# Antibody substitutions against a quinoa TF-B3 domain-containing protein

The target is a TF-B3 domain-containing protein from Chenopodium quinoa: MELIFTKRLTQTDAETRLSWPTKHMNLLRCSSIDLNRSPNRNDEKLEFKVYDIEGRNAWSLTCTTRRTSKFLKPVISGGWTRFIKDNGLCKNDEIAFYKNMDPASYIDKPFFIGVISKAPQG

The starting antibody Fv, numbered sequentially along each chain: VH: EVQLVESGGGLVQPGGSLRLSCAASGFTFSSSNIHWVRQAPGKGLEWVASIYQIVRRTYYADSVKGRFTISADTSKNTAYLQMNSLRAEDTAVYYCARGLEGRSPRSRELGYWGQGTLVTVSS VL: DIQMTQSPSSLSASVGDRVTITCRASQSIRDELAWYQQKPGKAPKLLIYSASTLQSGVPSRFSGSRSGTDFTLTISSLQPEDFATYYCQQEYSTPPTFGQGTKVEIK

The two are predicted to dock like this:
């Protein structure tokens, strides 16, 4: 198990989409299904599964980015609003993403997400 | 090889303090979950405390809350249990244990165990 | 807190026998139950987690199953090294709680 990053949610993060760190795109690509398989498309649409820190509840998330360029930042938009609602997340709440590094289980449970703290006005 | 070695047990009077150590080797300590479980003589197992290092959370049994503090020093690959205001009912063998790596950040299974250290609280 | 009730308290069996130990949770814990073996003077050892998943290095004669809140540890053909006390532990919530143990004696 490895911590990928923590983030204090911005207003945009809490309402619409989460920015994914570009330096961690290889971890995401290795554990995702690319929904845009046509060679004529420039964008990547990566679907991956994330579990809560107990390993009980799961969400399917979608990250969009470009296949051949690093100029556009990757964003988690598909499934993200559902995750925010299910966990009651607001601006200034803090989250963490974790990668499962165990070869025996990372196919089934590749990622975990946790809520580190809730802001008082969240 | 995963190894956990407890130390610091001994005889102490009621109201006294002890610090137990759990020296770890053979795995990545900083991402591991470490637990203390005790067993009174002739009795079953009782969970005492946990440190979930990857999620940075600590938890305590109600019987020890406010008296015991679990901590970890990643530079020394060692977990600690600071035990204050000790009572006769704290007399037990204290085990440290590690969770499994591939389950979840806050899973509660006790995958690997040390050999234990005896704490005796008596006048 | 979730109470774990383990039965029997002790049993005697012969080498080669099929041995069954049960553990009942006071509420639903899904499949989140572990089994441990403890030999006299030794630390516990994880046998099974998630009710039925065998820990690495554990002989295949050990198995676990679930029916509702009832959990079973089975040793299909008892061996001399299986003389020990066995504990269940719920993995579902904090505090993790243990059954009171089952002592297995070999004749």
């Amino acid at each position: 198990m490895e911590l990928i990053f923590t983030k204090r949610l911005t207003q945009t993060d809490a309402e619409t989409r989460l920015s994914w760190p570009t330096k961690h795109m290889n971890l995401l690509r290795c554990s995702s299904i690319d929904l845009n398989r046509s060679p004529n498309r420039n964008d990547e649409k990566l679907e991956f599964k994330v579990y809560d820190i107990e390993g009980r509840n799961a969400w399917s998330l979608t990250c969009t980015t470009r296949r051949t360029s690093k100029f556009l930042k990757p964003v988690i938009s598909g499934g993200w609003t559902r995750f925010i609602k299910d966990n009651g997340l607001c601006k200034n709440d803090e989250i963490a993403f974790y990668k499962n590094m165990d070869p025996a289980s990372y196919i089934d449970k590749p990622f975990f997400i946790g809520v580190i703290s809730k802001a008082p006005q969240g | 090889e995963v190894q956990l070695v407890e130390s610091g047990g001994g005889l102490v009077q009621p109201g006294g303090s002890l610090r137990l150590s759990c020296a770890a080797s053979g795995f990545t300590f900083s991402s591991s979950n470490i637990h203390w479980v005790r067993q009174a003589p002739g009795k079953g197992l009782e969970w005492v405390a946990s440190i979930y290092q990857i999620v940075r959370r600590t938890y305590y049994a109600d019987s020890v809350k406010g008296r015991f503090t679990i901590s970890a020093d990643t530079s020394k690959n060692t977990a600690y249990l600071q035990m204050n205001s000790l009572r006769a009912e704290d007399t037990a063998v204290y085990y440290c244990a590690r969770g499994l790596e591939g389950r979840s950040p806050r899973s509660r299974e006790l995958g690997y165990w040390g050999q234990g250290t005896l704490v005796t609280v008596s006048s | 807190d979730i109470q774990m009730t383990q039965s029997p308290s002790s049993l005697s069996a012969s080498v080669g026998d099929r041995v069954t130990i049960t553990c009942r949770a006071s509420q639903s814990i899904r499949d989140e139950l572990a089994w441990y073996q403890q030999k006299p003077g030794k630390a516990p050892k994880l046998l099974i987690y998630s009710a039925s998943t065998l820990q690495s290095g554990v002989p295949s004669r050990f198995s676990g199953s679930r029916s509702g809140t009832d959990f079973t540890l089975t040793i299909s053909s008892l061996q001399p090294e299986d003389f020990a006390t066995y504990y269940c532990q719920q993995e579902y919530s904090t505090p993790p709680t243990f059954g009171q143990g089952t002592k297995v004696e070999i004749k």

All structures and binding effects described here were computed, not measured.

## CDR-H2, CDR-H3 and their light-chain partners

Step 1 combined heavy V55W + light Y92R, and predicted affinity fell sharply relative to the starting design, which remained the template. Heavy Val55, in CDR-H2, had rested against the target's Tyr98. Light Tyr92, in CDR-L3, had packed on the target's Arg56 and hydrogen-bonded to it through its own backbone. The variant could not be placed reliably on the target, and this step alone could not say which substitution was responsible.

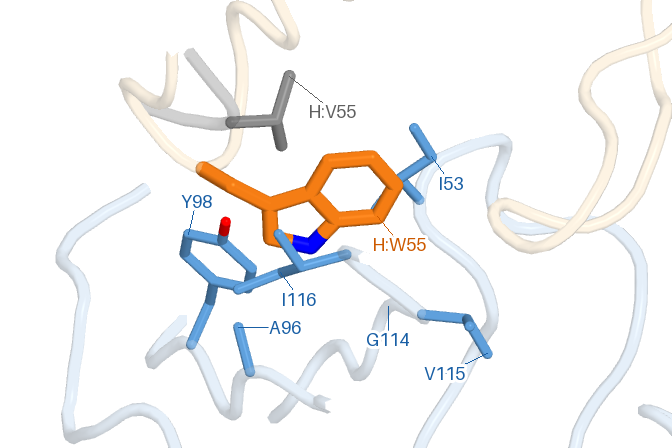
Heavy V55W near target Ile53, Tyr98 and Gly114 to Ile116, with the old side chain gray, the new one orange and the target's residues blue. Each close-up shows one of several predicted models, with close polar atoms joined by dashes; the text follows the consensus of the predictions, so the two can differ.

In step 2, heavy G102E + S104R was computed to be strongly unfavorable. Within CDR-H3, the backbone of Gly102 had hydrogen-bonded to target Asn100 and Ser105, while Ser104 bonded to the backbone of target Ile53 and lay against Glu54 and Phe112. No dependable binding mode emerged. Long, charged side chains may have crowded a loop that approached the target through small residues.

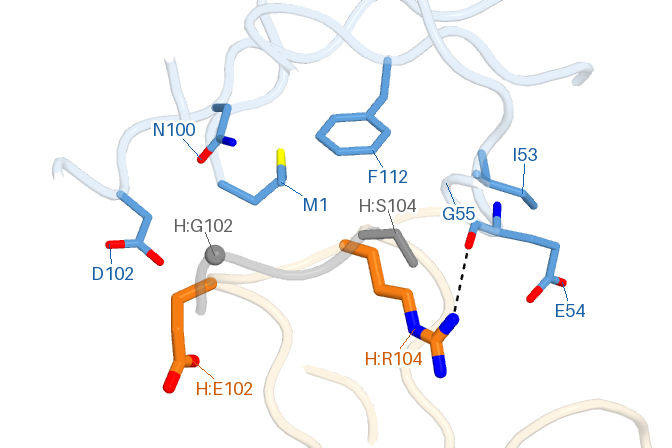
Heavy G102E + S104R with target Ile53, Glu54, Asn100 and Phe112.

Step 3, heavy R57K + P105R, was predicted to bind far more weakly. Arg57 of CDR-H2 had donated a hydrogen bond to the backbone of target Ile116, and Pro105 of CDR-H3 had nestled among target Met1, Ile53, Tyr98 and Phe112. The variant's position was uncertain. Arginine seems ill suited to that hydrophobic patch, although the shorter reach of lysine at 57 could also have mattered.

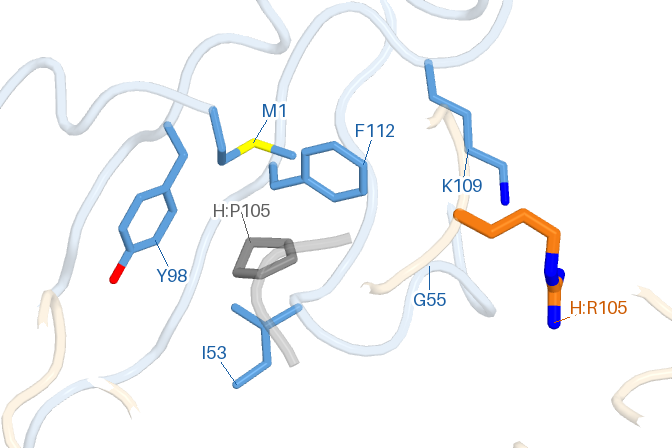
Heavy P105R laid onto the template's pose, with target Met1, Ile53, Tyr98 and Phe112.

With heavy R103Y + P105L in step 4, predicted affinity dropped steeply, and the model found no convincing complex. Heavy Arg103 had only grazed target Lys109 and Phe112, so Pro105 had more contacts to lose. Leucine kept the hydrophobic character, which suggested that proline's compact ring or its restraint on the backbone was important, though the tyrosine could not be excluded as the cause.

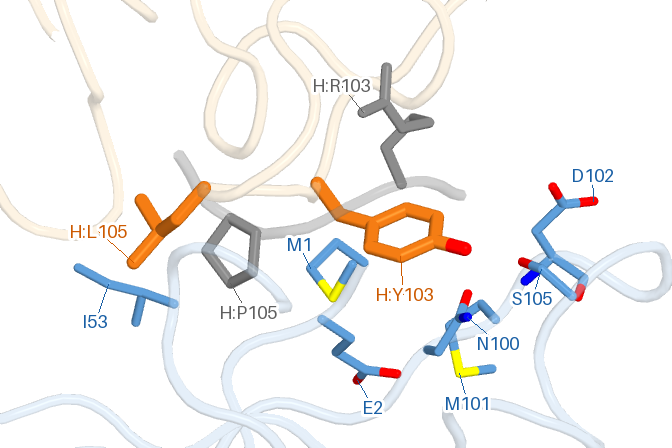
Heavy R103Y + P105L laid onto the template's pose, with target Met1, Ile53, Asn100 and Asp102.

Step 5 paired heavy R57Y + light E91D and was computed to be highly unfavorable. Tyrosine replaced the arginine that reached the backbone of target Ile116, and aspartate shortened a CDR-L3 residue that only brushed target Arg56. With no trustworthy structure of the variant, the contacts could not apportion the loss.

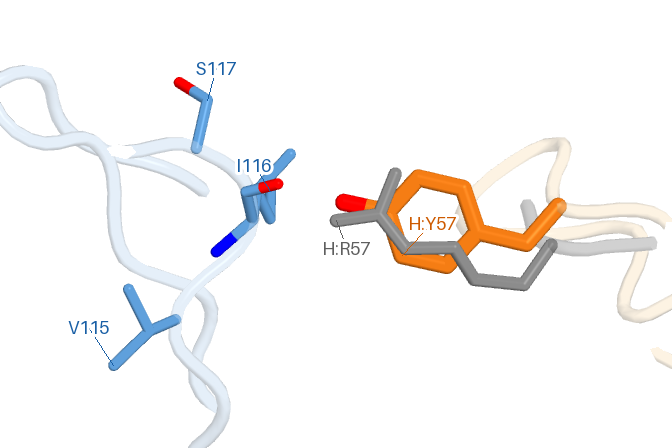
Heavy R57Y laid onto the template's pose, with target Val115, Ile116 and Ser117.

The variant of step 6, heavy I54P + light Y92A, was predicted to bind much more weakly and had no well-defined placement. Heavy Ile54 had covered target Glu2, Leu3 and Tyr98. Proline offers less reach and could have distorted CDR-H2, while alanine removed the ring that lay on target Arg56. Either change could have been costly.

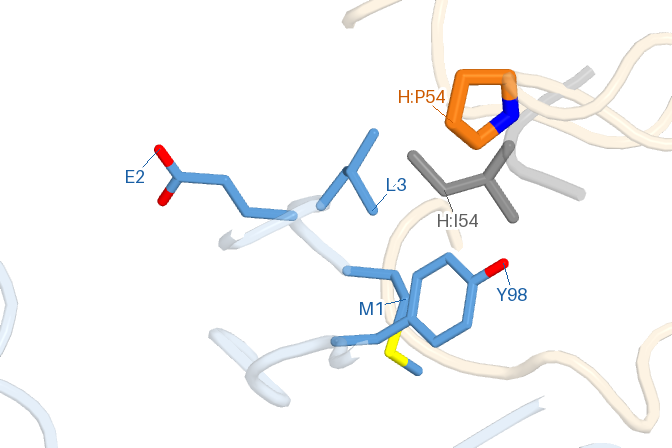
Heavy I54P laid onto the template's pose, with target Met1, Glu2, Leu3 and Tyr98.

## Around the target's Arg56

Step 7 introduced light R30Y + E91D, and predicted affinity fell a long way. Light Arg30, in CDR-L1, had packed against target Arg56 despite their shared positive charge. Tyrosine would have removed that repulsion, yet the variant failed to settle on the target. E91D was common to this step and step 5, which made it a suspect, but its faint contact offered little explanation and it was never tested alone.

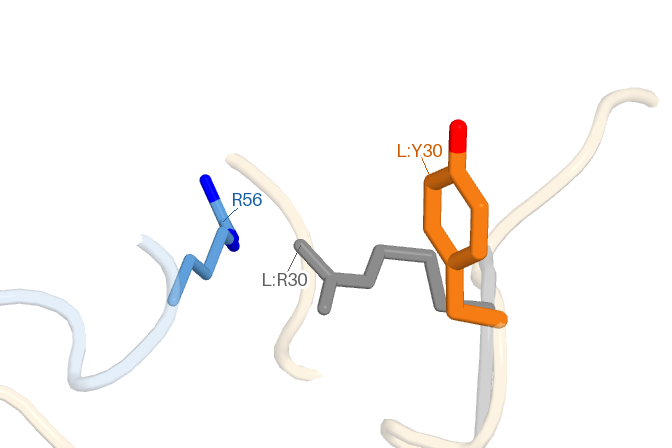
Light R30Y laid onto the template's pose, beside target Arg56.

Step 8 tested light Y92R by itself, and it was computed to be very unfavorable, leaving no reliable pose. An aromatic ring is a good partner for an arginine side chain. The substitution presumably traded that packing for repulsion from target Arg56, with light Arg30 and heavy Arg108 already nearby. Y92R was therefore sufficient to account for the loss in step 1.

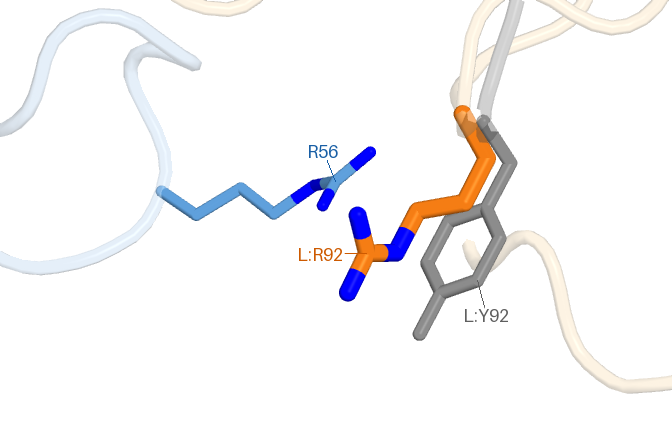
Light Y92R laid onto the template's pose, beside target Arg56.

For heavy S107A + light E32D in step 9, the prediction was far weaker binding, so the starting design stayed the template. Heavy Ser107 had made no persistent contact, whereas light Glu32 had formed a salt bridge with target Arg56. Aspartate keeps the charge but is one methylene shorter and may not have reached. The complex was too uncertain to confirm this, and Ser107 might have helped shape CDR-H3.

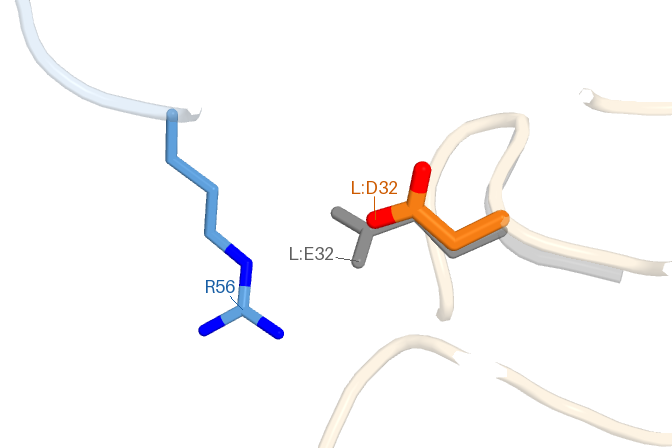
Light E32D laid onto the template's pose, beside target Arg56.

## The target's N-terminus and Ile53 loop

Step 10 brought in heavy I54L + E101I, and predicted affinity rose. Leu54 kept the contacts with target Leu3 and Tyr98, exchanged Glu2 for Met1, and added a hydrogen bond from its backbone to Tyr98. Neighboring heavy Val55 shifted from Tyr98 to target Ile53. In CDR-H3, Glu101 had lacked a lasting contact, and Ile101 lightly touched target Met1 and Asp102.

Leucine's different branching may have seated CDR-H2 better, and removing a negative charge near target Asp102 may also have helped. The two effects could not be separated, and both substitutions entered the template.

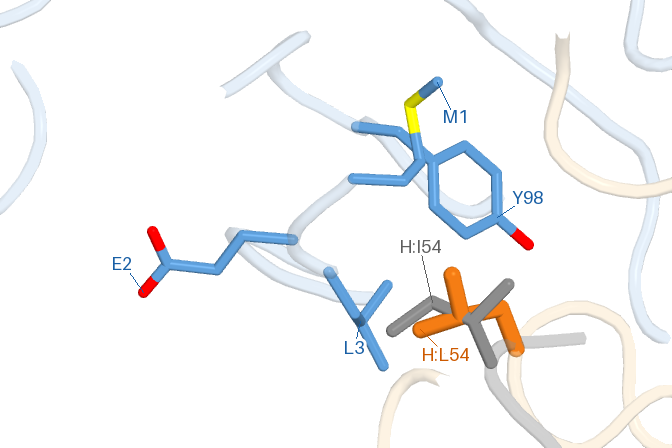
Heavy I54L with target Met1, Glu2, Leu3 and Tyr98.

In step 11, heavy S104P + R106L was computed to be favorable. Pro104 gave up serine's hydrogen bond to target Ile53 but lay against Gly55 as well as Glu54 and Phe112. Leu106 replaced arginine's salt bridge to target Glu54 with packing, and retained both the side-chain contact and the backbone-to-backbone hydrogen bond with Ile53. Heavy Arg57 also lost its bond to target Ile116.

These polar interactions were evidently dispensable in this setting. Adjacent prolines at heavy 104 and 105 may have stiffened the loop in a suitable shape, with leucine adding nonpolar cover. The pair was carried forward.

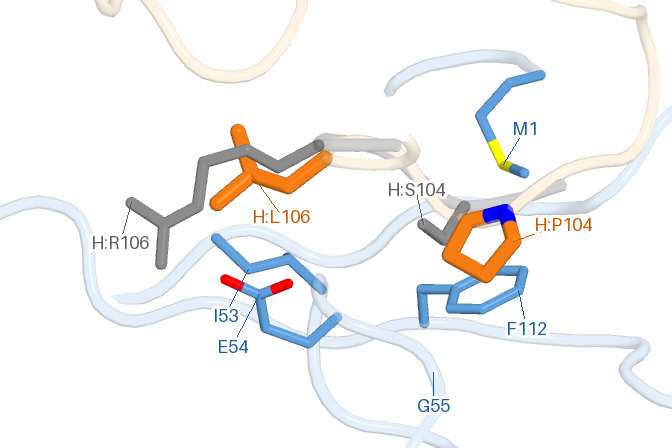
Heavy S104P + R106L with target Ile53, Glu54, Gly55 and Phe112.

## The flanks of CDR-H3

Step 12, heavy R103H + light R30K, left predicted affinity essentially unchanged. Heavy Arg103 had by then only skimmed target Met1, whereas His103 packed on target Ile107. Light Lys30 no longer engaged target Arg56, shedding both the packing and the close approach of like charges. Elsewhere, heavy Leu54 picked up packing on target Leu3, and heavy Gly102 lost its hydrogen bond to target Ser105. Gains and losses may have canceled, and the template was kept.

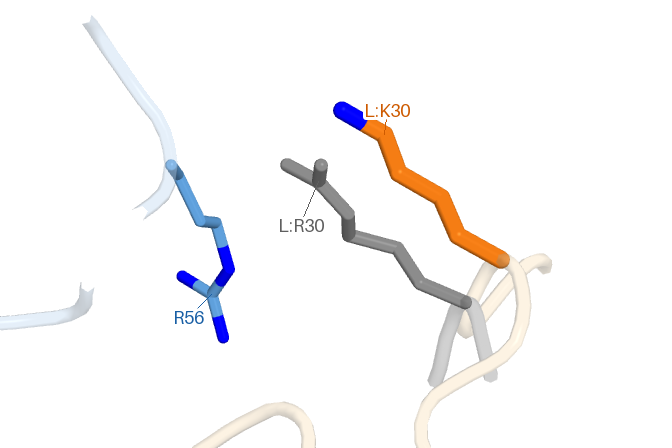
Light R30K beside target Arg56.

Heavy R57F + P104D, in step 13, was predicted to bind much more weakly than the template and yielded no credible complex. Heavy Arg57 had made only glancing contact with target Ile53 and Val115 in this template, while Pro104 sat on target Glu54, Gly55 and Phe112. Aspartate would have freed the backbone and put a negative charge beside Glu54. That seemed the likelier cause, although the phenylalanine was not tested separately.

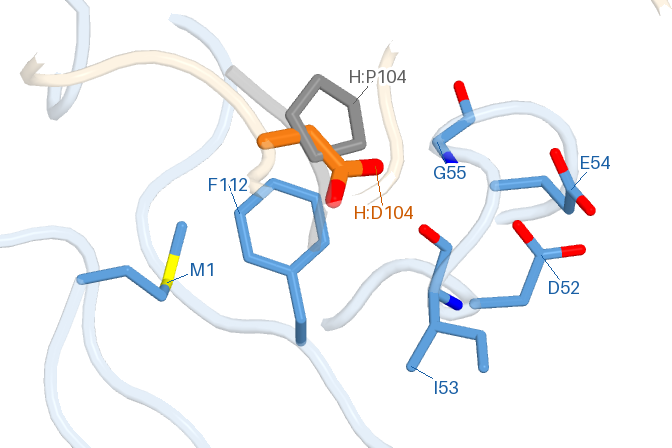
Heavy P104D laid onto the template's pose, with target Asp52, Glu54, Gly55 and Phe112.

## The target's strands and adjoining loop

Step 14 made the single substitution heavy V55W, and predicted affinity rose. Valine had packed only on target Ile53. Tryptophan kept that contact and extended over the target strand from Gly114 through Val115 to Ile116, where the glycine's lack of a side chain plausibly left room for a broad, flat ring. Heavy Leu54 regained target Glu2, and heavy Arg57 recovered its hydrogen bond to the backbone of Ile116.

This variant became the template. The same tryptophan had appeared in step 1, where Y92R may have masked any benefit, though the template had also changed since then.

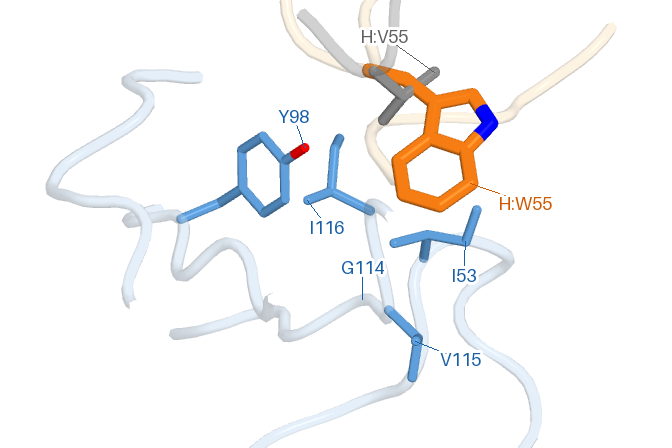
Heavy V55W with target Ile53, Tyr98, Gly114, Val115 and Ile116.

Step 15 applied heavy L54W, which was computed to be strongly unfavorable. Leu54 had fitted against target Met1, Glu2 and Tyr98, with its backbone hydrogen-bonded to the tyrosine. The variant had no secure placement. This site probably accommodated a medium-sized aliphatic side chain but not an indole, particularly with heavy Trp55 next door.

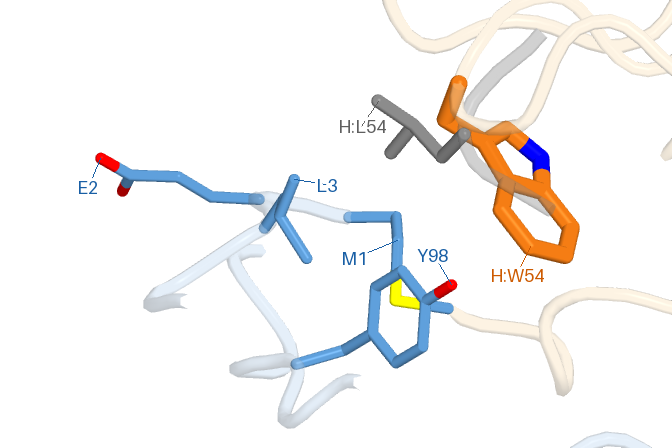
Heavy L54W with target Met1, Glu2, Leu3 and Tyr98.

With heavy W55I + P104W in step 16, predicted affinity fell markedly and the binding mode became uncertain. Isoleucine could hardly have spanned target Gly114 to Ile116 as tryptophan did. However, the smaller valine had been tolerated at heavy 55, so crowding by heavy Trp104 against target Glu54, Gly55 and Phe112 seemed the more probable source of so large a loss.

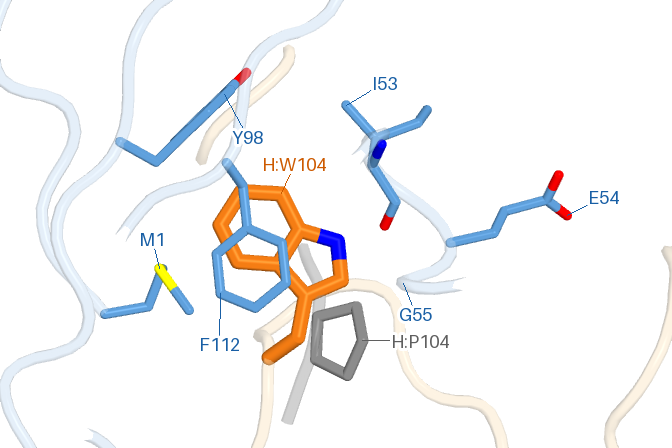
Heavy P104W laid onto the template's pose, with target Ile53, Glu54, Gly55 and Phe112.

## The whole interface

The best design was the template from step 14, carrying heavy I54L + V55W + E101I + S104P + R106L and an unchanged light chain. It was predicted to bind far more tightly than the starting design, with a confidently modelled interface.

Its sequence: VH: EVQLVESGGGLVQPGGSLRLSCAASGFTFSSSNIHWVRQAPGKGLEWVASIYQLWRRTYYADSVKGRFTISADTSKNTAYLQMNSLRAEDTAVYYCARGLIGRPPLSRELGYWGQGTLVTVSS VL: DIQMTQSPSSLSASVGDRVTITCRASQSIRDELAWYQQKPGKAPKLLIYSASTLQSGVPSRFSGSRSGTDFTLTISSLQPEDFATYYCQQEYSTPPTFGQGTKVEIK

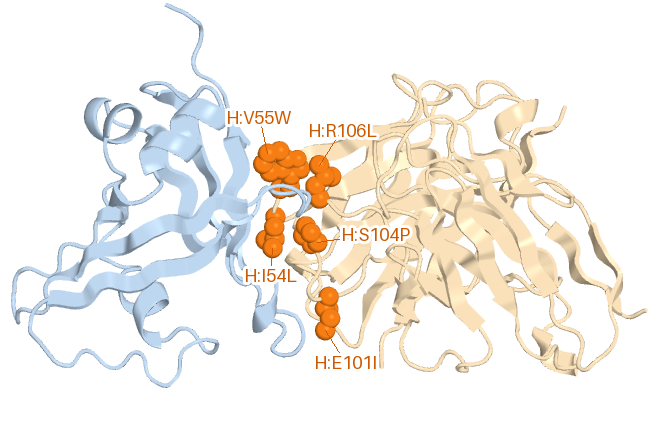
The whole final complex, with the target pale blue, the antibody pale orange and the side chains that differ from the start as orange spheres.

The predictions favored nonpolar heavy-chain side chains sized to each site. In CDR-H2, that meant leucine at 54 against target Met1, Glu2 and Tyr98, and tryptophan at 55 across Ile53 and Gly114 to Ile116, the only gain traced to a single substitution. Heavy Arg56 and Arg57 completed the contact with Ile116. In CDR-H3, the preferred design had Ile101 beside target Asp102, glycine at 102, prolines at 104 and 105 around target Phe112, and Leu106 with its backbone bonded to target Ile53. Heavy Arg108 supplied the salt bridge to target Glu54.

On the light chain, the predictions favored meeting target Arg56 with the full reach of Glu32 and the aromatic ring of Tyr92. The clearest things to avoid, each tested alone, were arginine at light 92 and tryptophan at heavy 54. Evidence from paired substitutions also argued, less firmly, against bulky or charged residues at heavy 102 and 104, replacing heavy Pro105, and shortening the glutamates at light 32 and 91.